# Fitting a helical minibinder to a STAS/SEC14 domain-containing protein

The site on this bacterial STAS/SEC14 domain-containing protein is largely helical and rich in phenylalanine, tryptophan and leucine. Such side chains offer few hydrogen bonds to guide a partner into place, so the chemical problem is to cover an oily, uneven surface without leaving gaps or causing clashes. Here an 80-residue minibinder is varied, and each variant is compared with the best design so far, the incumbent. Every structure, and every gain, loss or tie, is a computational estimate, not a measurement.

Target sequence: MIEIIANQPDNILAFTAHGQVTGEDYESVLIPAVEAKLKEHRKIRLLYHLDNDFSGFDAKALWDDTKVGFQHLTAWAKIAVVSNNKWILGATKFFGFIWPCPVKVFDNNHLLEANEWLKA

Starting binder sequence: SQQEIDEALYARLPARIRELLEEAIDLPIAVKHGQGDAHAHIDRIGELGFDAADEMIEAGVNEAAKRAVTEHIKRSLEAN

Here is the predicted structure of the unmutated complex.
């Protein structure tokens, strides 16, 4: 399940993921929200929080996540990933090194710090 | 063309880096085509992410090479 985190500056899009994230979560929530923000802004900042009960992606969600990231490669101005999940940390280390924008990982105890970093 | 420059830079990366990247690219493509267990592929992508980042840092890849990597991945995903 994916929910949008409210009360963000207009150029910041924030999500929280709980349990299994499905292709429907991406196609109904995440992708439309990303595309709507990009109609108003050439670049946006992303907060992606994978909460402690996050258990993984289904096959469709994994594909959708990979595609949306690379489809909009130059549209991300800053990315904060908030998670304790080990494989998310590994994937984020790679993306943080190669991505054309700053990417930073925070543990789940530092969600507010991540949000403040995105605003800076 | 910039695409030709990017692919030439990608092809000149150390072979170990290219091997890690190609394996990492193949996993989401395989999941899209119904091959393999999505859960096991996610774990493997994380491992490959750590290994590829470490190898690229040790090799001292520059910003042009990083662009070549991201553009290569994007083109590979678009072709599949």
């Amino acid at each position: 399940m994916i929910e949008i985190i409210a009360n963000q500056p207009d150029n910041i899009l924030a999500f929280t993921a709980h349990g299994q994230v499905t292709g429907e979560d991406y196609e109904s929530v995440l992708i439309p929200a990303v595309e709507a923000k990009l109609k108003e802004h050439r670049k946006i900042r992303l907060l992606y929080h994978l909460d402690n009960d996050f258990s993984g992606f289904d096959a469709k969600a994994l594909w959708d996540d990979t595609k949306v990231g690379f489809q909009h490669l130059t549209a991300w101005a800053k990315i904060a990933v908030v998670s304790n999940n080990k494989w998310i940390l590994g994937a984020t280390k790679f993306f943080g090194f190669i991505w054309p924008c700053p990417v930073k990982v925070f543990d789940n105890n530092h969600l507010l710090e991540a949000n403040e970093w995105l605003k800076a | 063309s910039q695409q030709e420059i990017d692919e030439a830079l990608y092809a000149r990366l150390p072979a170990r880096i290219r091997e890690l990247l190609e394996e990492a690219i193949d996993l989401p493509i395989a999941v899209k085509h119904g091959q393999g267990d999505a859960h096991a592929h996610i774990d493997r992508i994380g491992e490959l992410g750590f290994d590829a980042a470490d190898e690229m840092i040790e090799a001292g890849v520059n910003e042009a090479a990083k662009r070549a990597v991201t553009e290569h991945i994007k083109r590979s995903l678009e072709a599949n």

## Helices 2 and 3 against target W63 and W87

The first variant makes two changes to the binder, I29W and G46F. I29, in helix 2, only grazes target W63, while G46, in helix 3, lies just within reach of target W87, G90 and A91. Predicted binding is reduced, and the starting design remains the incumbent. The model finds no reliable placement for this variant; two added rings may crowd the interface, but their effects cannot be separated.

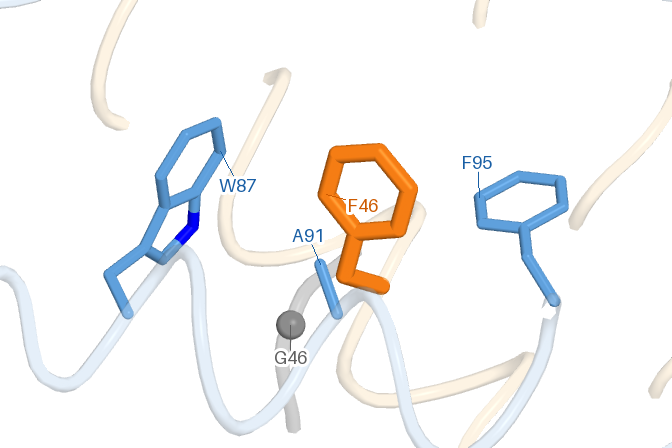
G46F beside target W87, A91 and F95, with the old side chain gray, the new one orange and target residues blue. Each close-up shows one of several predicted models, with close polar atoms joined by dashes; the discussion ignores those that don't recur across predictions.

The next variant pairs P28L with I42A. Binder P28 rests on target T66, and I42 on target F57, L62 and W87. Predicted affinity rises sharply, and both changes pass into the new incumbent. L28 still meets target T66, A42 keeps only target W87, and binder V31 gains target W63. Replacing proline may let helix 2 form more regularly, though neither change is tested alone.

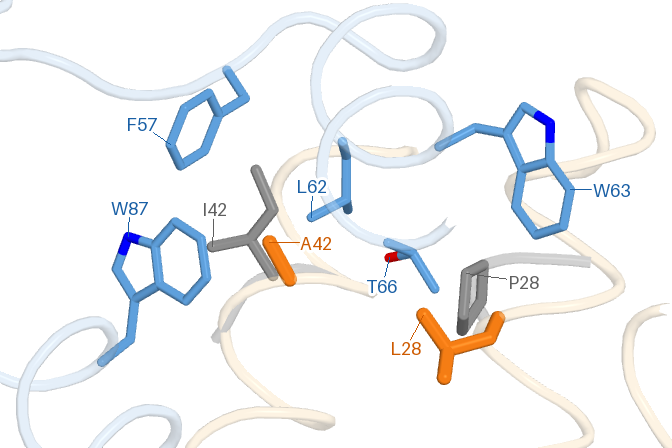
P28L and I42A with target F57, L62, W63, T66 and W87.

## Around target F94, F97 and F70

A53S and L77V alter a helix 3 alanine that touches target K93 and a helix 4 leucine that touches target W63. The modelled interface deteriorates badly. S53 adds a hydrogen bond to the backbone of target K93, but V77 has no stable partner, and binder I73 loses target F70. Lost nonpolar packing may outweigh the new bond, although either change could be responsible.

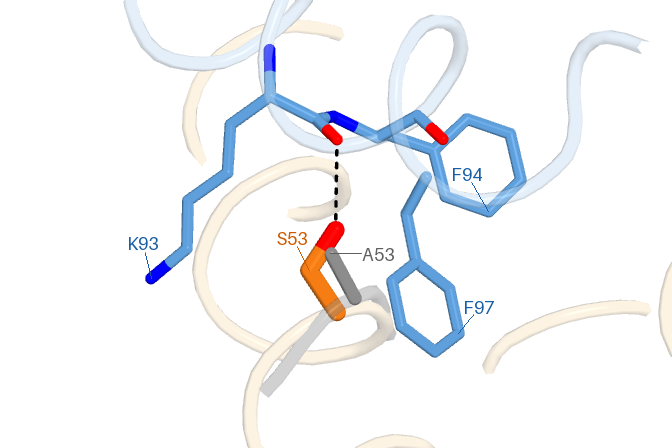
A53S near target K93, F94 and F97.

M56V shortens a helix 3 side chain that spans target F94, F97 and I98. This variant is a poorer predicted binder. Valine reaches only F97, and the salt bridge from binder D54 to target K93 disappears. Methionine's long, flexible chain probably follows this surface better.

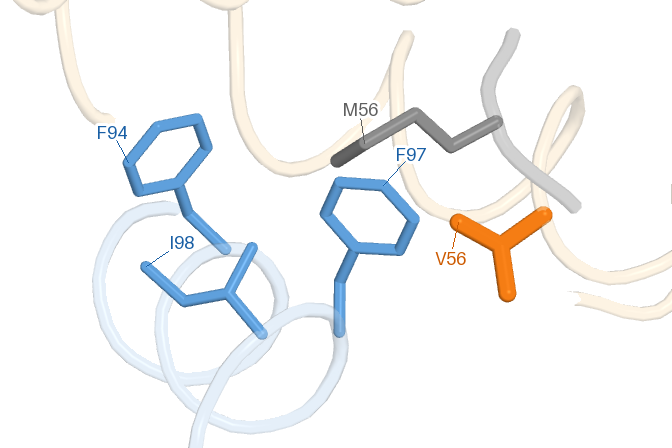
M56V facing target F94, F97 and I98.

L21E and I57Q put polar groups where binder L21 meets target F94 and binder I57 meets target F97. Predicted affinity falls steeply, and no dependable bound arrangement emerges. A likely cost is stripping water from a polar group, especially charged glutamate, to set it against a ring.

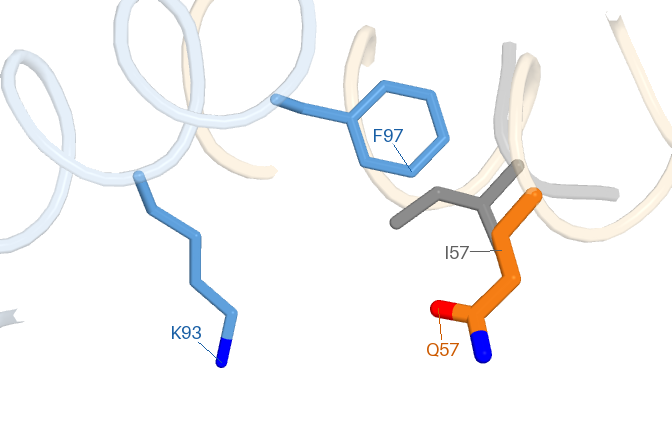
I57Q beside target K93 and F97.

In helix 4, K74L replaces a lysine lying against target F70. Predicted binding is reduced. Leucine keeps that contact, while binder M56 loses target F94. Lysine's hydrocarbon stem may already supply the useful packing, but the contacts give no clear explanation.

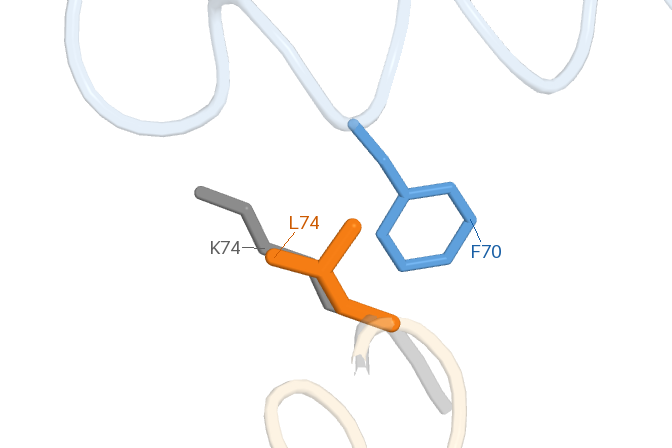
K74L next to target F70.

## The flank around target L62 and W63

V31L lengthens a helix 2 residue that touches target A59, L62 and W63. Predicted binding is essentially unchanged, so the incumbent keeps valine. Leucine retains A59 and L62 but gives up W63, while binder A38 picks up target D58, apparently an even trade.

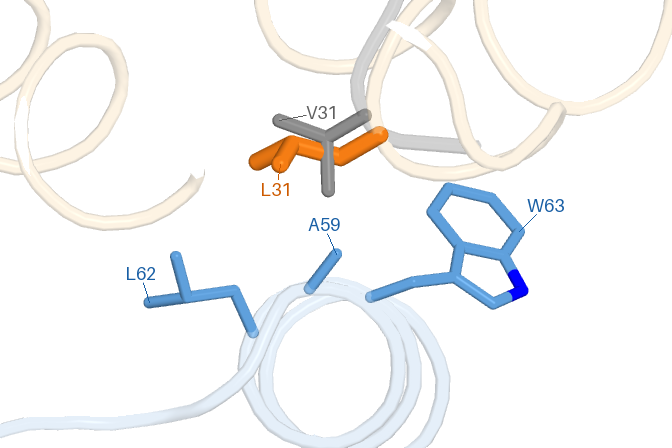
V31L among target A59, L62 and W63.

A42W and L77Y introduce aromatic rings where binder A42 contacts target W87 and binder L77 contacts target W63. The result is a much poorer predicted binder, which the model cannot place with confidence. Excess bulk is plausible, but this pair alone does not show at which position.

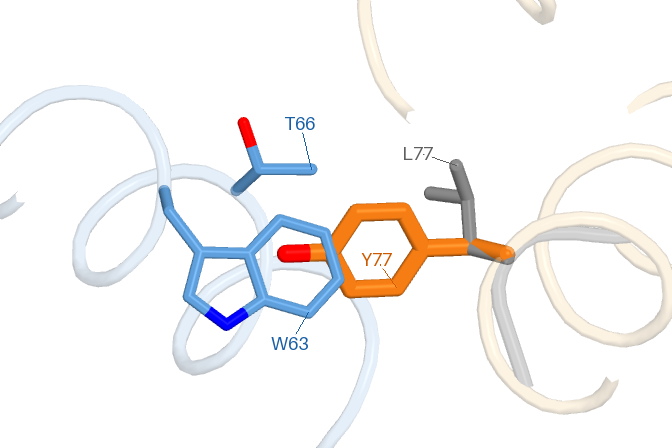
L77Y near target W63 and T66, with the variant superimposed on the earlier design's pose.

K32I exchanges a helix 2 lysine, which also leans on target W63, for a branched hydrocarbon. Predicted affinity falls a long way. Isoleucine still touches W63, but binder V31 loses that ring and binder A38 loses target A59. A flexible, positively charged chain may suit tryptophan's electron-rich face better than a stiff, nonpolar one.

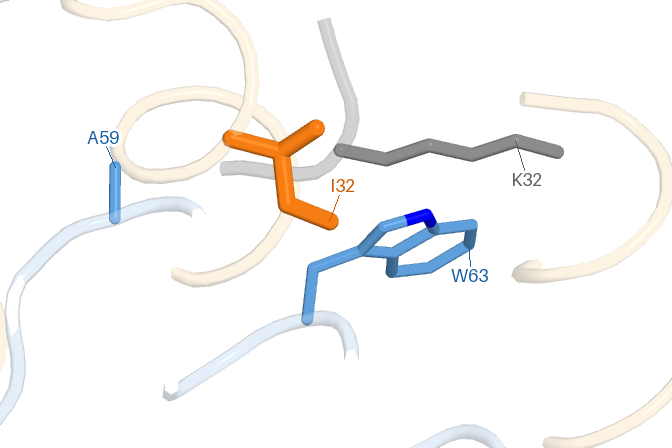
K32I with target A59 and W63.

Q35S trims a binder loop residue that has no lasting contact with the target. Predicted affinity stays about level, and the change is not kept. Serine finds no partner either, which probably explains the indifference.

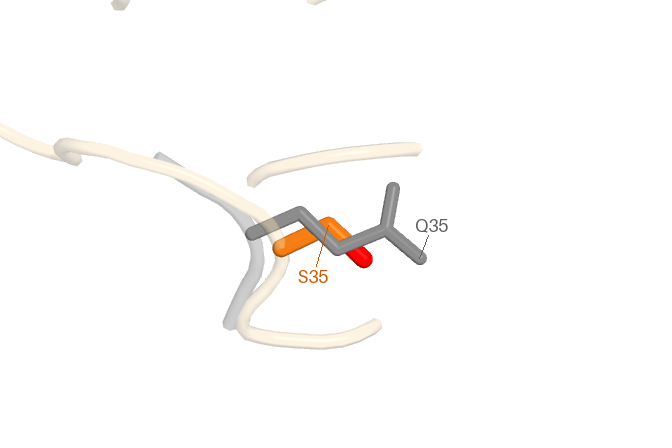
Q35S, with no target residue near enough to draw.

L28F enlarges the incumbent's leucine that sits on target T66. The modelled interface deteriorates markedly. Phenylalanine meets target L62 instead, binder V31 loses target W63, and binder K66 loses its hydrogen bond to the backbone of target F97. The ring may shift the binder enough to disturb contacts elsewhere.

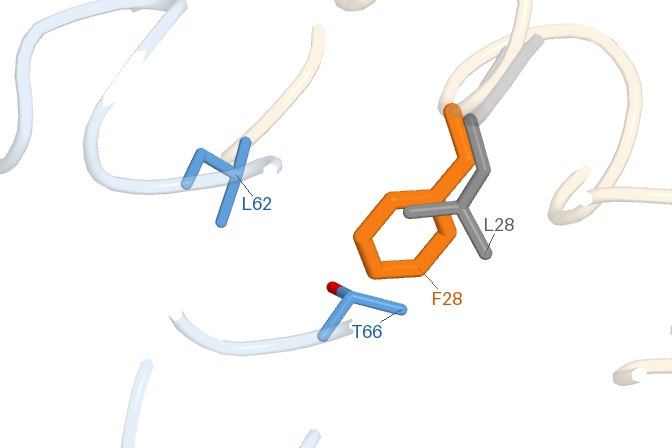
L28F beside target L62 and T66.

## The target stretch from W87 to I98

L21M and V69L are both conservative changes: binder L21 contacts target F94, and binder V69 brushes target F94 and I98. Predicted binding is about the same, and neither is carried forward. M21 holds on to F94 and L69 settles against I98, suggesting some latitude among nonpolar side chains.

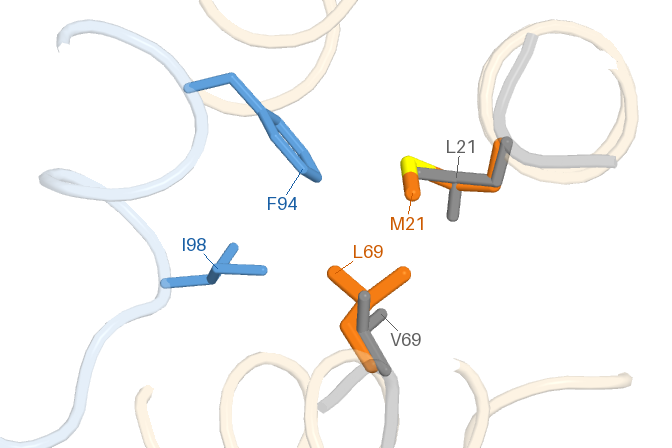
L21M and V69L with target F94 and I98.

I57K places a charge at a helix 3 position that rests on target F97. Predicted affinity hardly moves, and the incumbent stands. Lysine still lies against the ring, presumably with its charged tip in water. This tolerance points to L21E as the likelier culprit in the earlier pairing with I57Q.

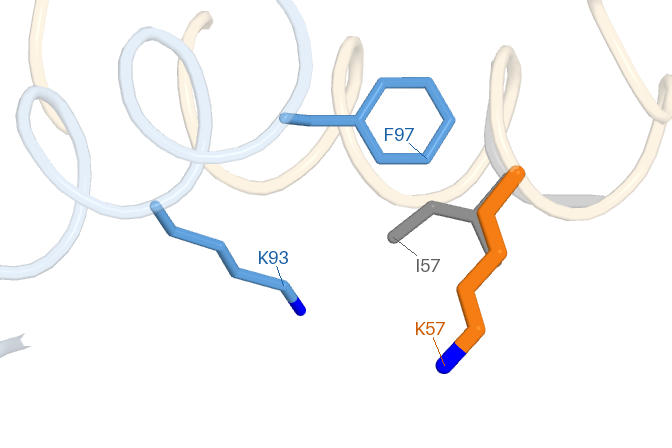
I57K near target K93 and F97.

M56H substitutes a polar ring for the methionine bridging target F94, F97 and I98. Predicted binding is greatly reduced, leaving no trustworthy pose to inspect. Taken with M56V, this suggests that the position needs both reach and nonpolar character.

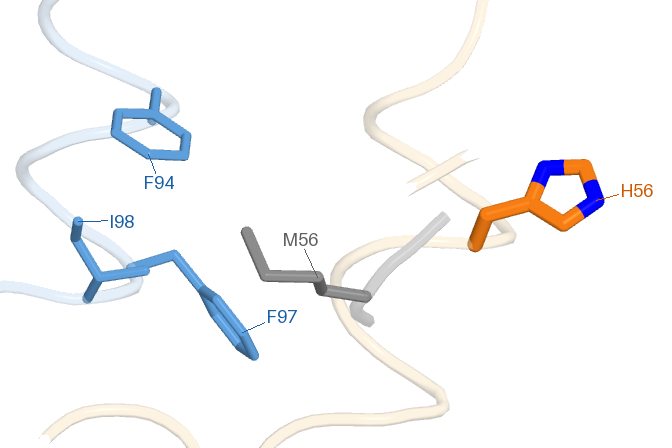
M56H with target F94, F97 and I98, the variant overlaid on the earlier design's pose.

A42W now appears alone, replacing the alanine beside target W87. Predicted binding is roughly unchanged, so alanine stays. The tryptophan reaches target L62, W87 and F95, and binder H39 and D43 gain hydrogen bonds to the target, but binder L28, A52 and A53 lose contacts. Gains and losses seem to cancel. Since bulk is tolerated here, the earlier decline with L77Y probably reflects the tyrosine or the combination.

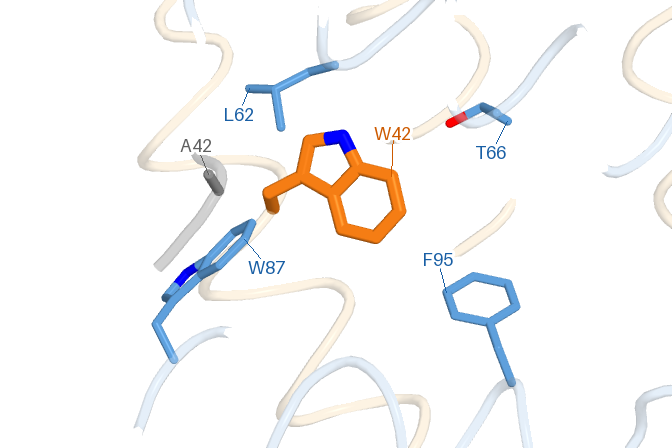
A42W among target L62, T66, W87 and F95.

K66R changes a helix 4 lysine that lies along target F97 and I98 and hydrogen-bonds to the F97 backbone. Predicted affinity rises, making this variant the incumbent. Arginine preserves those interactions, while binder A53 gains target F94 and the backbone of binder A42 bonds to target W87. Arginine's broader hydrogen-bonding group may seat the binder more favorably.

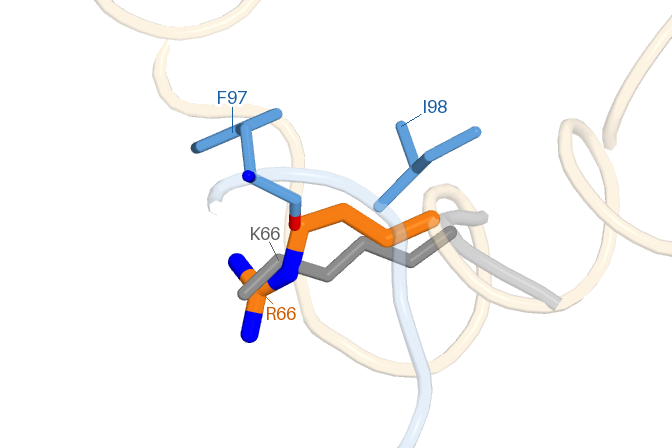
K66R alongside target F97 and I98.

A24L extends a helix 2 alanine that makes no consistent contact with the target. Predicted binding is much improved, and the change is kept. Leucine reaches target F94, and binder F50 gains target L89. The latter contact also appears in several poorer variants, so filling space beside F94 is the likelier reason.

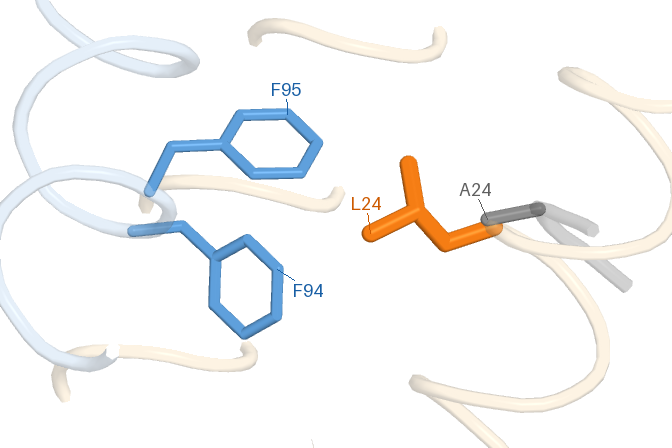
A24L near target F94 and F95.

## The interface as a whole

The best design carries A24L, P28L, I42A and K66R. It is a far better predicted binder than the start, and its interface is modelled with confidence.

Final binder sequence: SQQEIDEALYARLPARIRELLEELIDLLIAVKHGQGDAHAHADRIGELGFDAADEMIEAGVNEAARRAVTEHIKRSLEAN

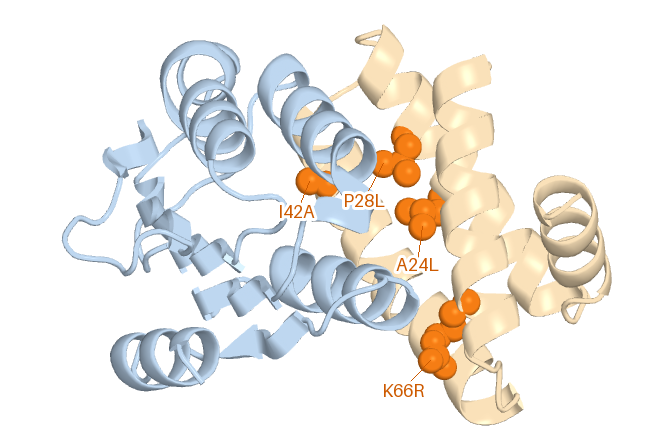
The whole final complex, with the target pale blue, the binder pale orange and side chains that differ from the start as orange spheres.

The predictions favor surrounding target F94 with nonpolar side chains, supplied by binder L21, L24, A52, A53, M56 and I73. Leucine is preferred to alanine at binder position 24, and flexible methionine to valine or histidine at 56. Beside this cluster they favor arginine at 66, bonded to the backbone of target F97, while binder D54 keeps its salt bridge to target K93.

Around target W63 and F70, they favor keeping binder K32, K74 and probably L77. Leucine is preferred to phenylalanine at binder position 28, although it shows no steady target contact in the final model. Binder positions 31, 35, 42 and 57 each tolerate the single change tried there.

The predictions argue against swapping those lysines for pure hydrocarbons, and against a short or polar residue at 56. On the weaker evidence of paired changes, they also discourage a charge at 21, valine or tyrosine at 77, and large rings at 29 and 46 together. Even on this oily site, added hydrophobic bulk is expected to help only where it fits without displacing its neighbors.